# Redesigning a minibinder for a Photobacterium RNA polymerase sigma factor

Target, the sigma factor or possibly one domain of it: MNILNNGLLNESDLICFFQKNRIKRNEIFSLLIKPYWSSLYSRCMYRINDRSSIDDVVQDVLLRIYQALPKYFHKGMFKTWIYTIADNVCYSHLAKKMIYNKKKHFNK

Starting binder: DDDDDDDDDVEIVLLKLKIILAIRPVPQDDALRELAADLRREARAEFRGLSRRQRRRVARAHRREARRHGLEPIDLDDLD

Predicted complex (target, then binder):
């Protein structure tokens, strides 16, 4: 149930609050991300396809969004922006996994 | 002391009031209830620090926003 989509509060309000207020950033970030949580998880799981890594990958995605959000200024592109971050984290994770597998085989 | 500072102070209070309005129908979520209580406390302190002109701007804009959405405005006398 998406209770914060009652038509009053929008993404721009939450982004503005996050950028202008260093206090309560974690709480506001949670509200901002909540509508995307399930789709972010599904998007990462589809790409990673590894239950043992997925929680770490999703945590990394959220951290990078959090760290980049103060510099976000592209009106109307927030969904695309967070999905791009998620995809990049997933690709980086897969590339590291491929390098590790090559090293494991080579060392044999 | 400049106009940009006055506008920012009013906008921050209005934004906090708007978030409280959006959370108010969800009393069973403890995390949201605590956020609303914190924002109410912060908005109270900030509203009390505003000039008389700024307080009127907050009241007018907040009541207009609440009425536009068919919602009961927050009682600003309880903040003051």
């Amino acid at each position: 149930m998406n209770i914060l989509n009652n038509g009053l509060l929008n993404e721009s309000d939450l982004i503005c609050f996050f950028q202008k207020n260093r206090i309560k950033r974690n709480e506001i970030f949670s509200l901002l991300i909540k509508p995307y949580w399930s789709s972010l998880y599904s998007r990462c799981m589809y790409r990673i396809n590894d239950r043992s890594s997925i929680d770490d990958v999703v945590q990394d995605v959220l951290l990078r969004i959090y760290q980049a959000l103060p510099k976000y200024f592209h009106k109307g592109m927030f969904k695309t922006w967070i999905y791009t971050i998620a995809d990049n984290v997933c690709y980086s994770h897969l590339a590291k996994k491929m390098i590790y597998n090559k090293k494991k085989h080579f060392n044999k | 002391d400049d106009d940009d500072d006055d506008d920012d102070d009013v906008e921050i209070v209005l934004l906090k009031l708007k978030i409280i309005l959006a959370i108010r129908p969800v009393p069973q979520d403890d995390a949201l209830r605590e956020l609303a209580a914190d924002l109410r406390r912060e908005a109270r302190a900030e509203f009390r620090g505003l000039s008389r002109r700024q307080r009127r701007r907050v009241a007018r804009a907040h009541r207009r926003e609440a009425r536009r959405h068919g919602l009961e405005p927050i009682d600003l006398d309880d903040l003051d």

All structures and binding effects here are predictions drawn from computer-modelled interfaces, not measurements.

## Design 1: Ile12Leu and Ile23Phe

With Ile12Leu and Ile23Phe, predicted binding is weaker than for the starting binder. Both positions lie in the binder's first helix, and neither isoleucine touches the target consistently. The variant cannot be placed reliably on the target, and the old contacts do not explain why. The starting binder remains the running best.

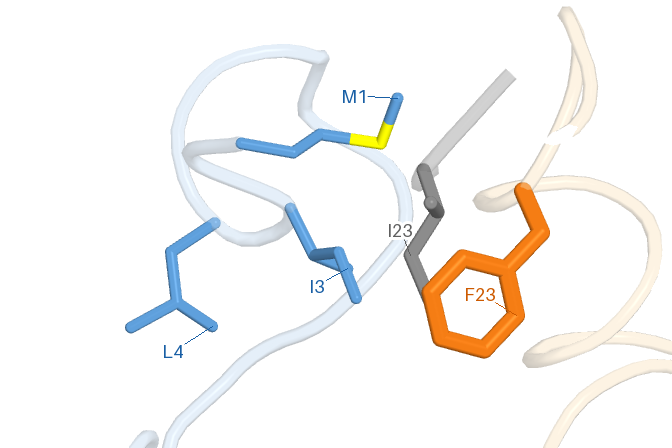
Ile23Phe near target Met1, Ile3 and Leu4, with the old side chain gray, the new one orange and target residues blue. The close-ups each come from a single predicted structure, whose polar contacts are dashed; the discussion ignores those that don't recur across predictions.

## Design 2: Glu11Thr, Leu15Ala and Ala22Arg

Combining Glu11Thr, Leu15Ala and Ala22Arg lowers predicted affinity. Binder Glu11 has no stable contact, but Leu15 rests against target Asp13 and Phe17, and Ala22 against target Leu9. The variant's placement is uncertain. Trimming the leucine may cost nonpolar surface, while arginine brings bulk and charge beside a hydrophobic target residue.

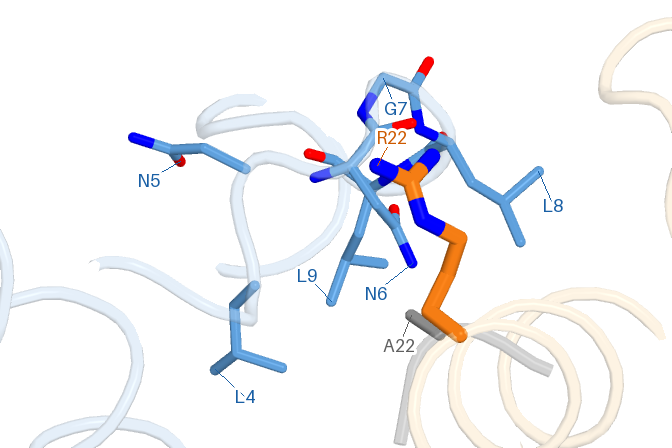
Ala22Arg, overlaid on the earlier pose, with target Leu8 and Leu9.

## Design 3: Leu21Val, Val26Ser and Leu39Lys

The design carrying Leu21Val, Val26Ser and Leu39Lys ranks lower. The original residues, in the binder's first helix, the following loop and the second helix, meet target Leu8, Ile3 and Phe17, respectively. No dependable binding mode emerges, possibly because each hydrophobic contact receives a shorter or more polar side chain.

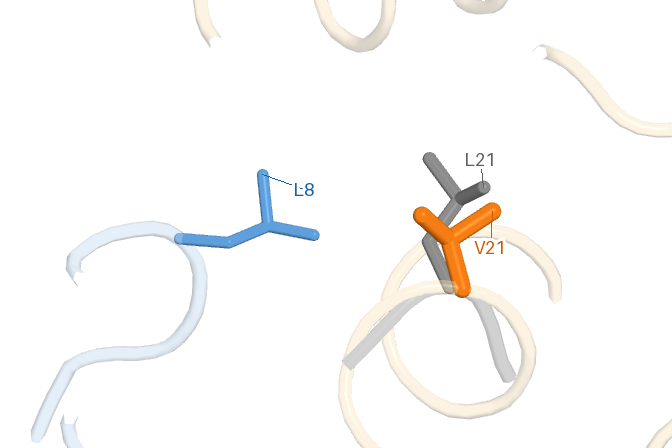
Leu21Val, overlaid on the earlier pose, beside target Leu8.

## Design 4: Leu15Ile, Val26Pro and Leu32Met

For Leu15Ile, Val26Pro and Leu32Met, the predicted effect is negative. Binder Leu15 lies against target Asp13 and Phe17, Val26 against target Ile3, and Leu32 against target Leu31. The replacements stay nonpolar, yet the modelled complex is unreliable. Shape may matter here: isoleucine branches closer to the backbone than leucine, and proline restricts a loop.

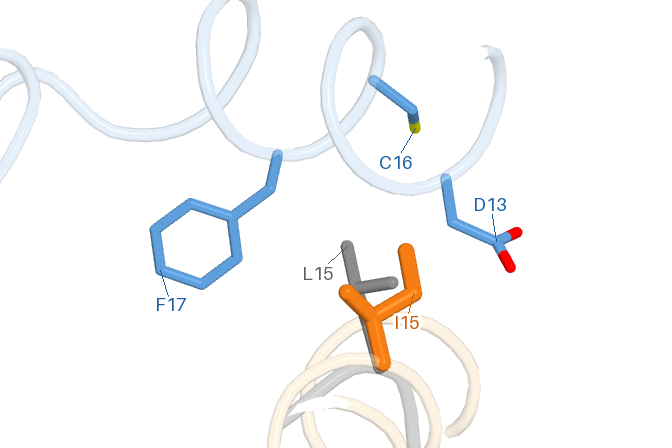
Leu15Ile with target Asp13, Cys16 and Phe17.

## Design 5: Lys18Asn, Leu35Ile and Leu39Phe

Lys18Asn, Leu35Ile and Leu39Phe together weaken predicted binding. Binder Lys18 touches target Leu8 and forms a salt bridge, a pairing of opposite charges, with target Asp13. The second-helix leucines, 35 and 39, contact target Glu27 and Phe17, respectively. Neutral asparagine cannot form that bridge, a plausible cost, though the new contacts are too uncertain to read.

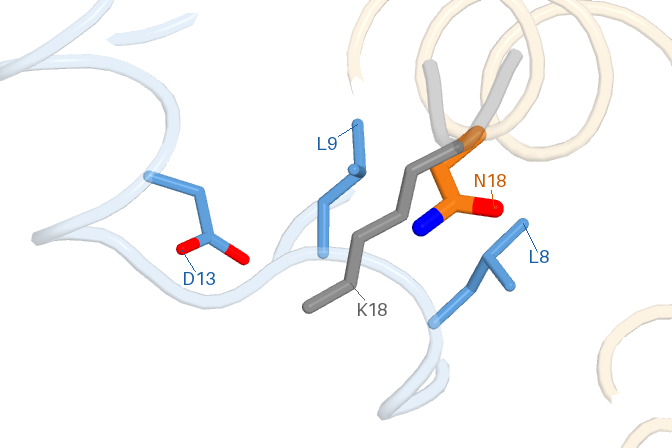
Lys18Asn among target Leu8, Leu9 and Asp13.

## Design 6: Lys16Arg, Ala22Gly and Asp38Ser

After Lys16Arg, Ala22Gly and Asp38Ser, predicted affinity falls. Binder Lys16 leans on target Phe17, Ala22 meets target Leu9, and Asp38 forms a salt bridge with target Lys24. The variant finds no convincing fit. Arginine preserves the positive charge, but glycine removes a methyl group and tends to loosen helices, and serine gives up the charge pair.

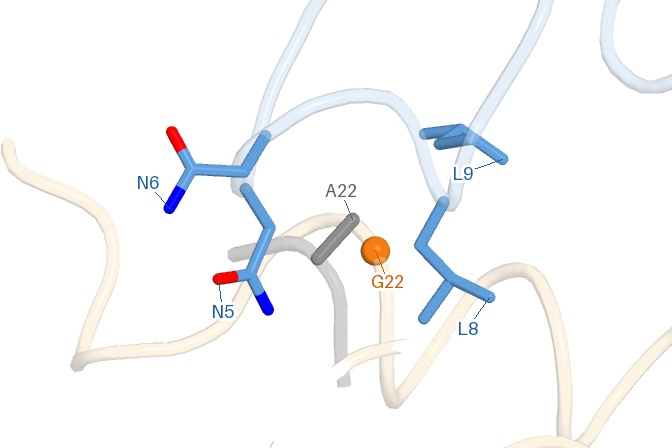
Ala22Gly near target Asn6, Leu8 and Leu9.

## Design 7: Lys18Tyr, Asp38Leu and Glu65Ile

With Lys18Tyr, Asp38Leu and Glu65Ile, the design ranks lower and its position on the target is unresolved. The first two substitutions remove the binder's charged partners for target Asp13 and Lys24. Glu65, in the binder's third helix, touches target Leu8. Isoleucine could suit that neighbor, but any benefit may be masked by the lost bridges.

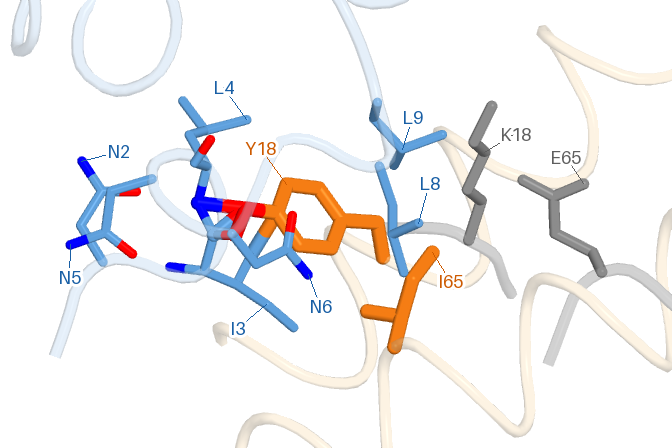
Lys18Tyr and Glu65Ile with target Ile3, Leu8 and Leu9.

## Design 8: Lys18Glu and Ala22Ser

Pairing Lys18Glu with Ala22Ser has a negative predicted effect. Glutamate puts a like charge where lysine attracts target Asp13, and serine adds a hydroxyl where alanine meets target Leu9. Either mismatch could contribute, but the variant gives no trustworthy pose to check.

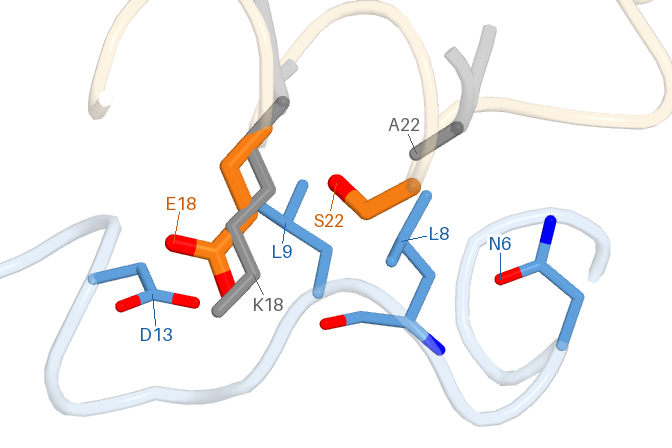
Lys18Glu and Ala22Ser, overlaid on the earlier pose, with target Leu9 and Asp13.

## Design 9: Ala22Met and Glu65Asp

Ala22Met with Glu65Asp gives weaker predicted binding and an ill-defined complex. Methionine may be too large for alanine's place beside target Leu9, while aspartate keeps a charge near target Leu8 with less reach than glutamate. The starting binder is still the running best.

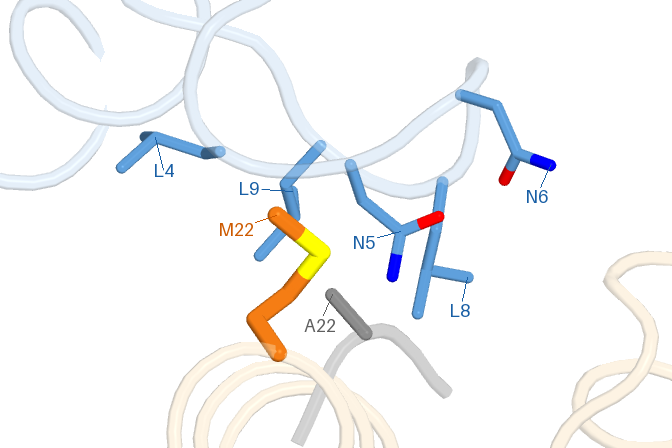
Ala22Met near target Asn6, Leu8 and Leu9.

## Design 10: Lys16Met and Leu21Phe

With Lys16Met and Leu21Phe, predicted affinity rises sharply. Binder Met16 keeps lysine's contact with target Phe17, offering the ring a flexible, uncharged chain. Phe21 only grazes target Leu8, which leucine contacted more fully.

Elsewhere, binder Asp8 gains a salt bridge to target Lys20, Ile19 reaches target Leu14, and Pro25 meets target Leu8, while binder Lys18 and Glu65 lose their packing against that leucine. The gain may reflect a resettled interface, and neither substitution can be credited alone. Both carry forward in the new running best.

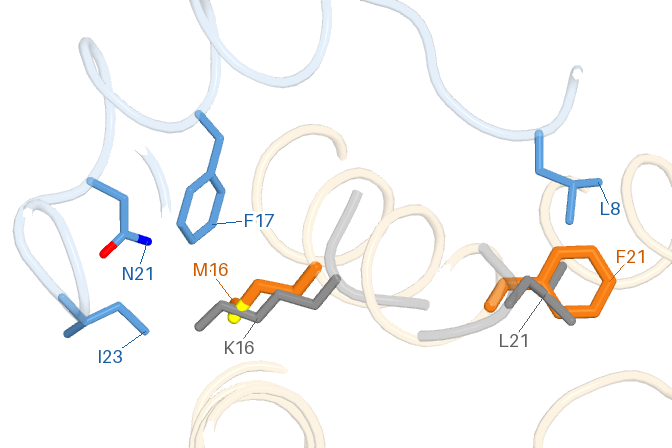
Lys16Met and Leu21Phe with target Leu8, Phe17 and Ile23.

## Design 11: Glu11Tyr, Ile19Leu and His69Glu

The combination of Glu11Tyr, Ile19Leu and His69Glu ranks far lower than the running best. Binder Glu11 brushes target Cys16 and Lys20, Ile19 nestles among target Leu9, Leu14 and Phe17, and His69 lies against target Leu8. The variant has no credible placement. Leucine may fit the hydrophobic cluster less well, and glutamate brings charge to a nonpolar contact.

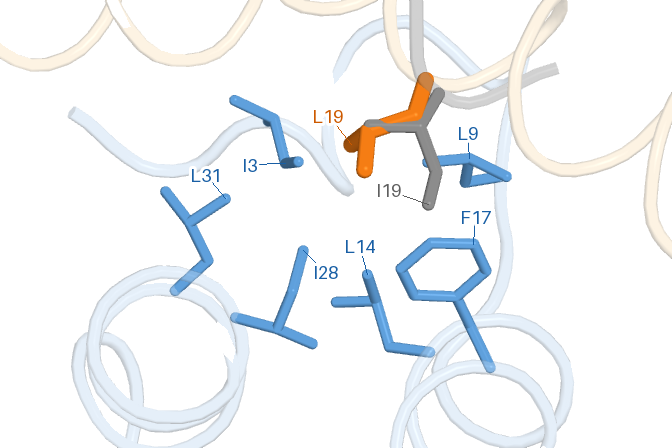
Ile19Leu among target Leu9, Leu14 and Phe17.

## Design 12: Glu11Asp, Lys18Phe and Asp38Trp

Glu11Asp, Lys18Phe and Asp38Trp make predicted binding much weaker. The first shortens a side chain at the edge of contact. The others replace the binder's salt-bridge partners for target Asp13 and Lys24 with uncharged rings. The resulting model is unreliable, but aromatic bulk seems a poor exchange for those charge pairs.

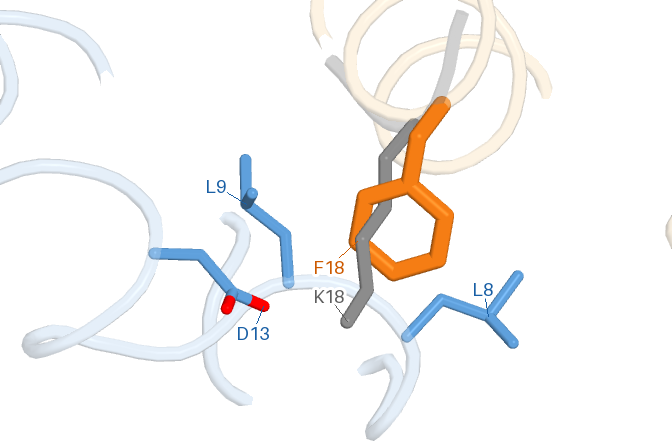
Lys18Phe with target Leu8, Leu9 and Asp13.

## Design 13: Met16Phe, Leu35Glu and His69Val

For Met16Phe, Leu35Glu and His69Val, the predicted effect is strongly negative, and no clear pose emerges. Phenylalanine is stiffer than the methionine touching target Phe17, and valine is shorter than the histidine touching target Leu8. Binder Leu35 lies along target Lys24 and Glu27, so a glutamate there might attract one but repel the other.

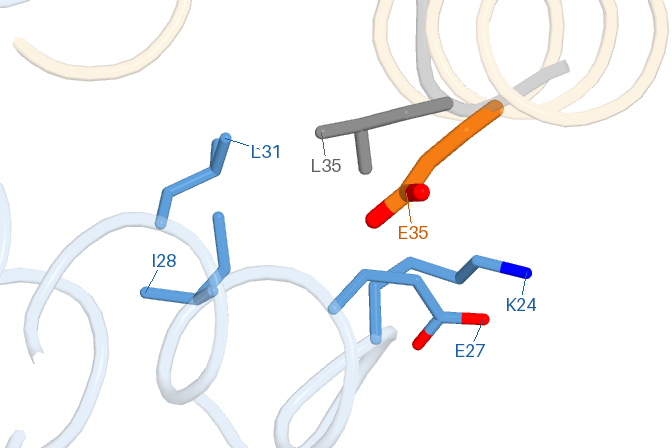
Leu35Glu, overlaid on the earlier pose, near target Lys24, Glu27 and Leu31.

## Design 14: Leu15Phe, Ile19Val and Leu71Tyr

Introducing Leu15Phe, Ile19Val and Leu71Tyr lowers predicted affinity steeply. Binder Leu15 fits against target Asp13, Cys16 and Phe17, Ile19 occupies the neighboring hydrophobic cluster, and the loop residue Leu71 touches target Leu8. With the new arrangement uncertain, one possibility is that the rings crowd their sites while valine underfills its own.

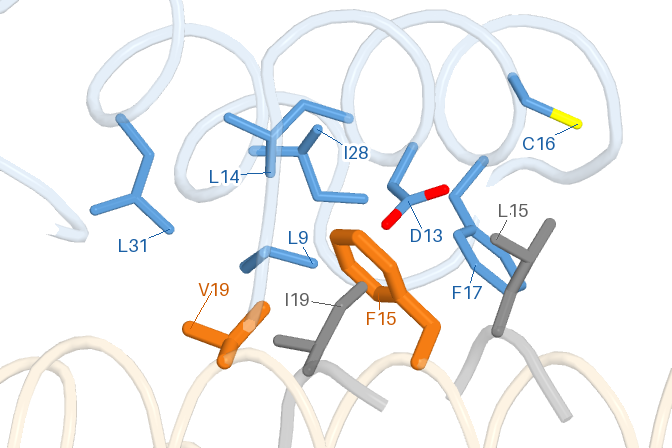
Leu15Phe and Ile19Val with target Leu9, Leu14, Cys16 and Phe17.

## Design 15: Ile12Val, Glu46Met and Arg57Ala

With Ile12Val, Glu46Met and Arg57Ala, predicted binding is stronger. Binder Ile12 only skims target Lys20 and Asn21, whereas Val12 settles against Lys20. Binder Met16 also gains target Ile23, and Ala22 gains target Ile3.

The smaller valine may let the first helix seat better. Positions 46 and 57, in the binder's second and third helices, have no consistent target contact before or after, so contacts cannot explain any part they play. All three substitutions enter the running best.

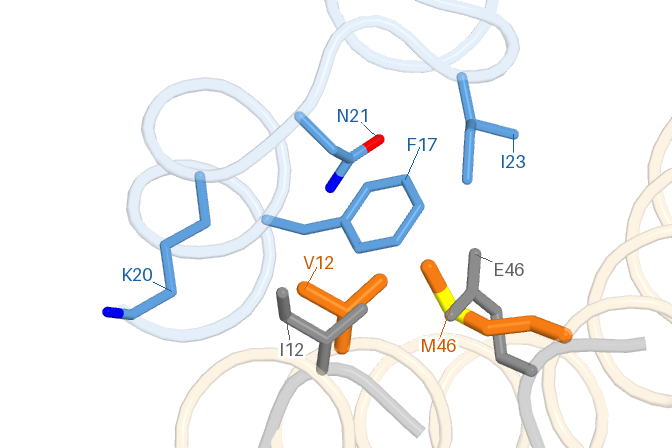
Ile12Val and Glu46Met with target Phe17, Lys20, Asn21 and Ile23.

## Design 16: Lys18His and Leu71Asp

The design with Lys18His and Leu71Asp ranks much lower and cannot be positioned with confidence. Binder Lys18 touches target Leu9 and bridges to target Asp13, a role that shorter, mostly neutral histidine probably fills poorly. Aspartate at binder position 71 also replaces a hydrophobic partner of target Leu8 with a charge.

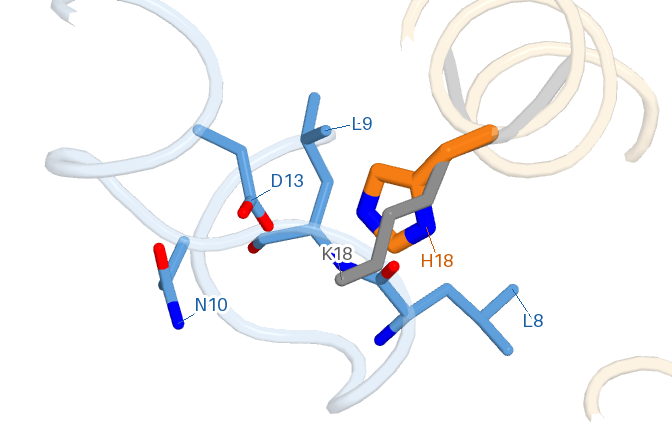
Lys18His, overlaid on the earlier pose, with target Leu9 and Asp13.

## Design 17: Leu15Tyr, Lys18Ala and Pro25Arg

Under Leu15Tyr, Lys18Ala and Pro25Arg, predicted affinity falls a long way. Tyrosine may crowd leucine's site against target Asp13, Cys16 and Phe17, and alanine cannot bridge to Asp13. Arginine puts a long, charged chain where proline meets target Leu8. The modelled complex is too doubtful to separate these possibilities.

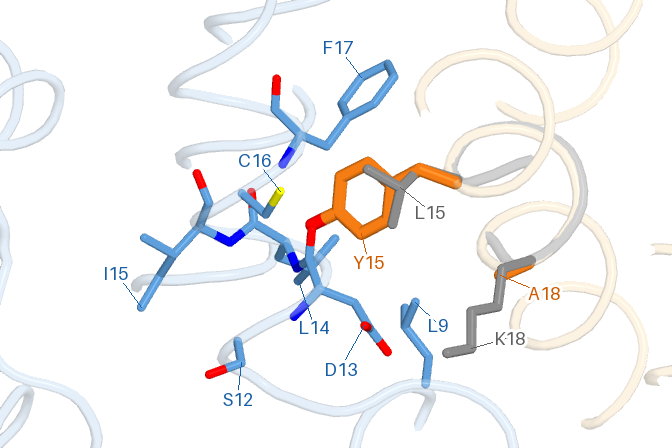
Leu15Tyr and Lys18Ala, overlaid on the earlier pose, with target Asp13, Cys16 and Phe17.

## Design 18: Asp1Ser, Pro25Gln and Glu65Leu

For Asp1Ser, Pro25Gln and Glu65Leu, the predicted effect is positive. Binder position 1 makes no lasting contact in either form. Gln25 only brushes target Asn6 and Leu8, giving up proline's firmer contact with Leu8. However, Leu65 rests against Leu8 where glutamate hardly reached it, and binder Phe21 now packs there too.

Binder Ala22 loses a backbone hydrogen bond to target Asn6, and Lys18 loses packing against target Asp13 but keeps the salt bridge. Better hydrophobic cover of target Leu8 plausibly outweighs these losses, though no substitution is tested alone. All three are kept.

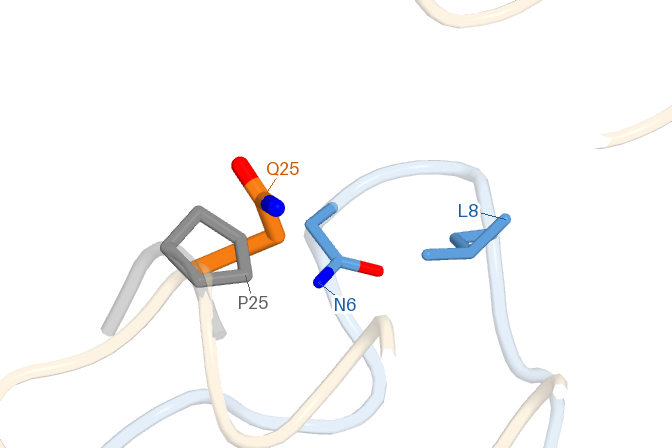
Pro25Gln beside target Asn6 and Leu8.

## The final binder

Design 18 is the best overall, with much stronger predicted binding than the start and a confidently modelled interface. It carries Asp1Ser, Ile12Val, Lys16Met, Leu21Phe, Pro25Gln, Glu46Met, Arg57Ala and Glu65Leu.

Final sequence: SDDDDDDDDVEVVLLMLKIIFAIRQVPQDDALRELAADLRREARAMFRGLSRRQRRAVARAHRRLARRHGLEPIDLDDLD

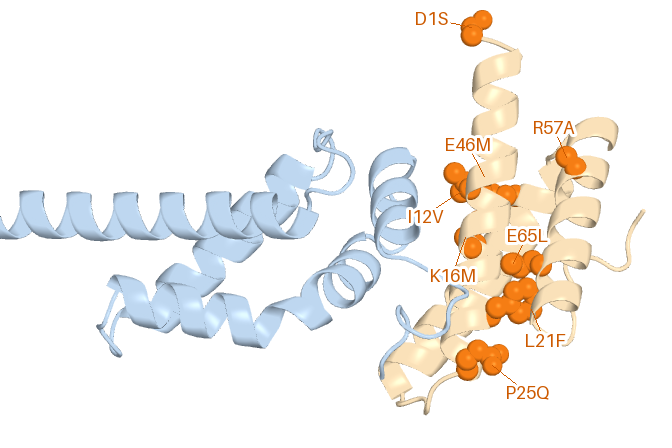
The final complex, with the target pale blue, the binder pale orange and side chains that differ from the start as orange spheres.

## What this target wants from a binder

The predictions favor a nonpolar face on the binder's first helix. Val12, Leu15, Met16 and Ile19 surround target Phe17, with Ile19 also reaching target Leu9 and Leu14, and small Ala22 fitting against target Ile3 and Leu9. Binder Phe21, Leu65 and His69 cover target Leu8, while Leu35 lies along target Lys24, Glu27 and Leu31.

Around this core, they favor complementary charges: binder Lys18 for target Asp13, binder Asp38 for target Lys24, and binder Asp8 and Glu11 for target Lys20.

They disfavor removing the charge at binder position 18 or 38, reshaping Leu15 or Ile19 even conservatively, and replacing Ala22. Every such design ranks lower, although each changes several residues, so the lesson for any single position remains an inference.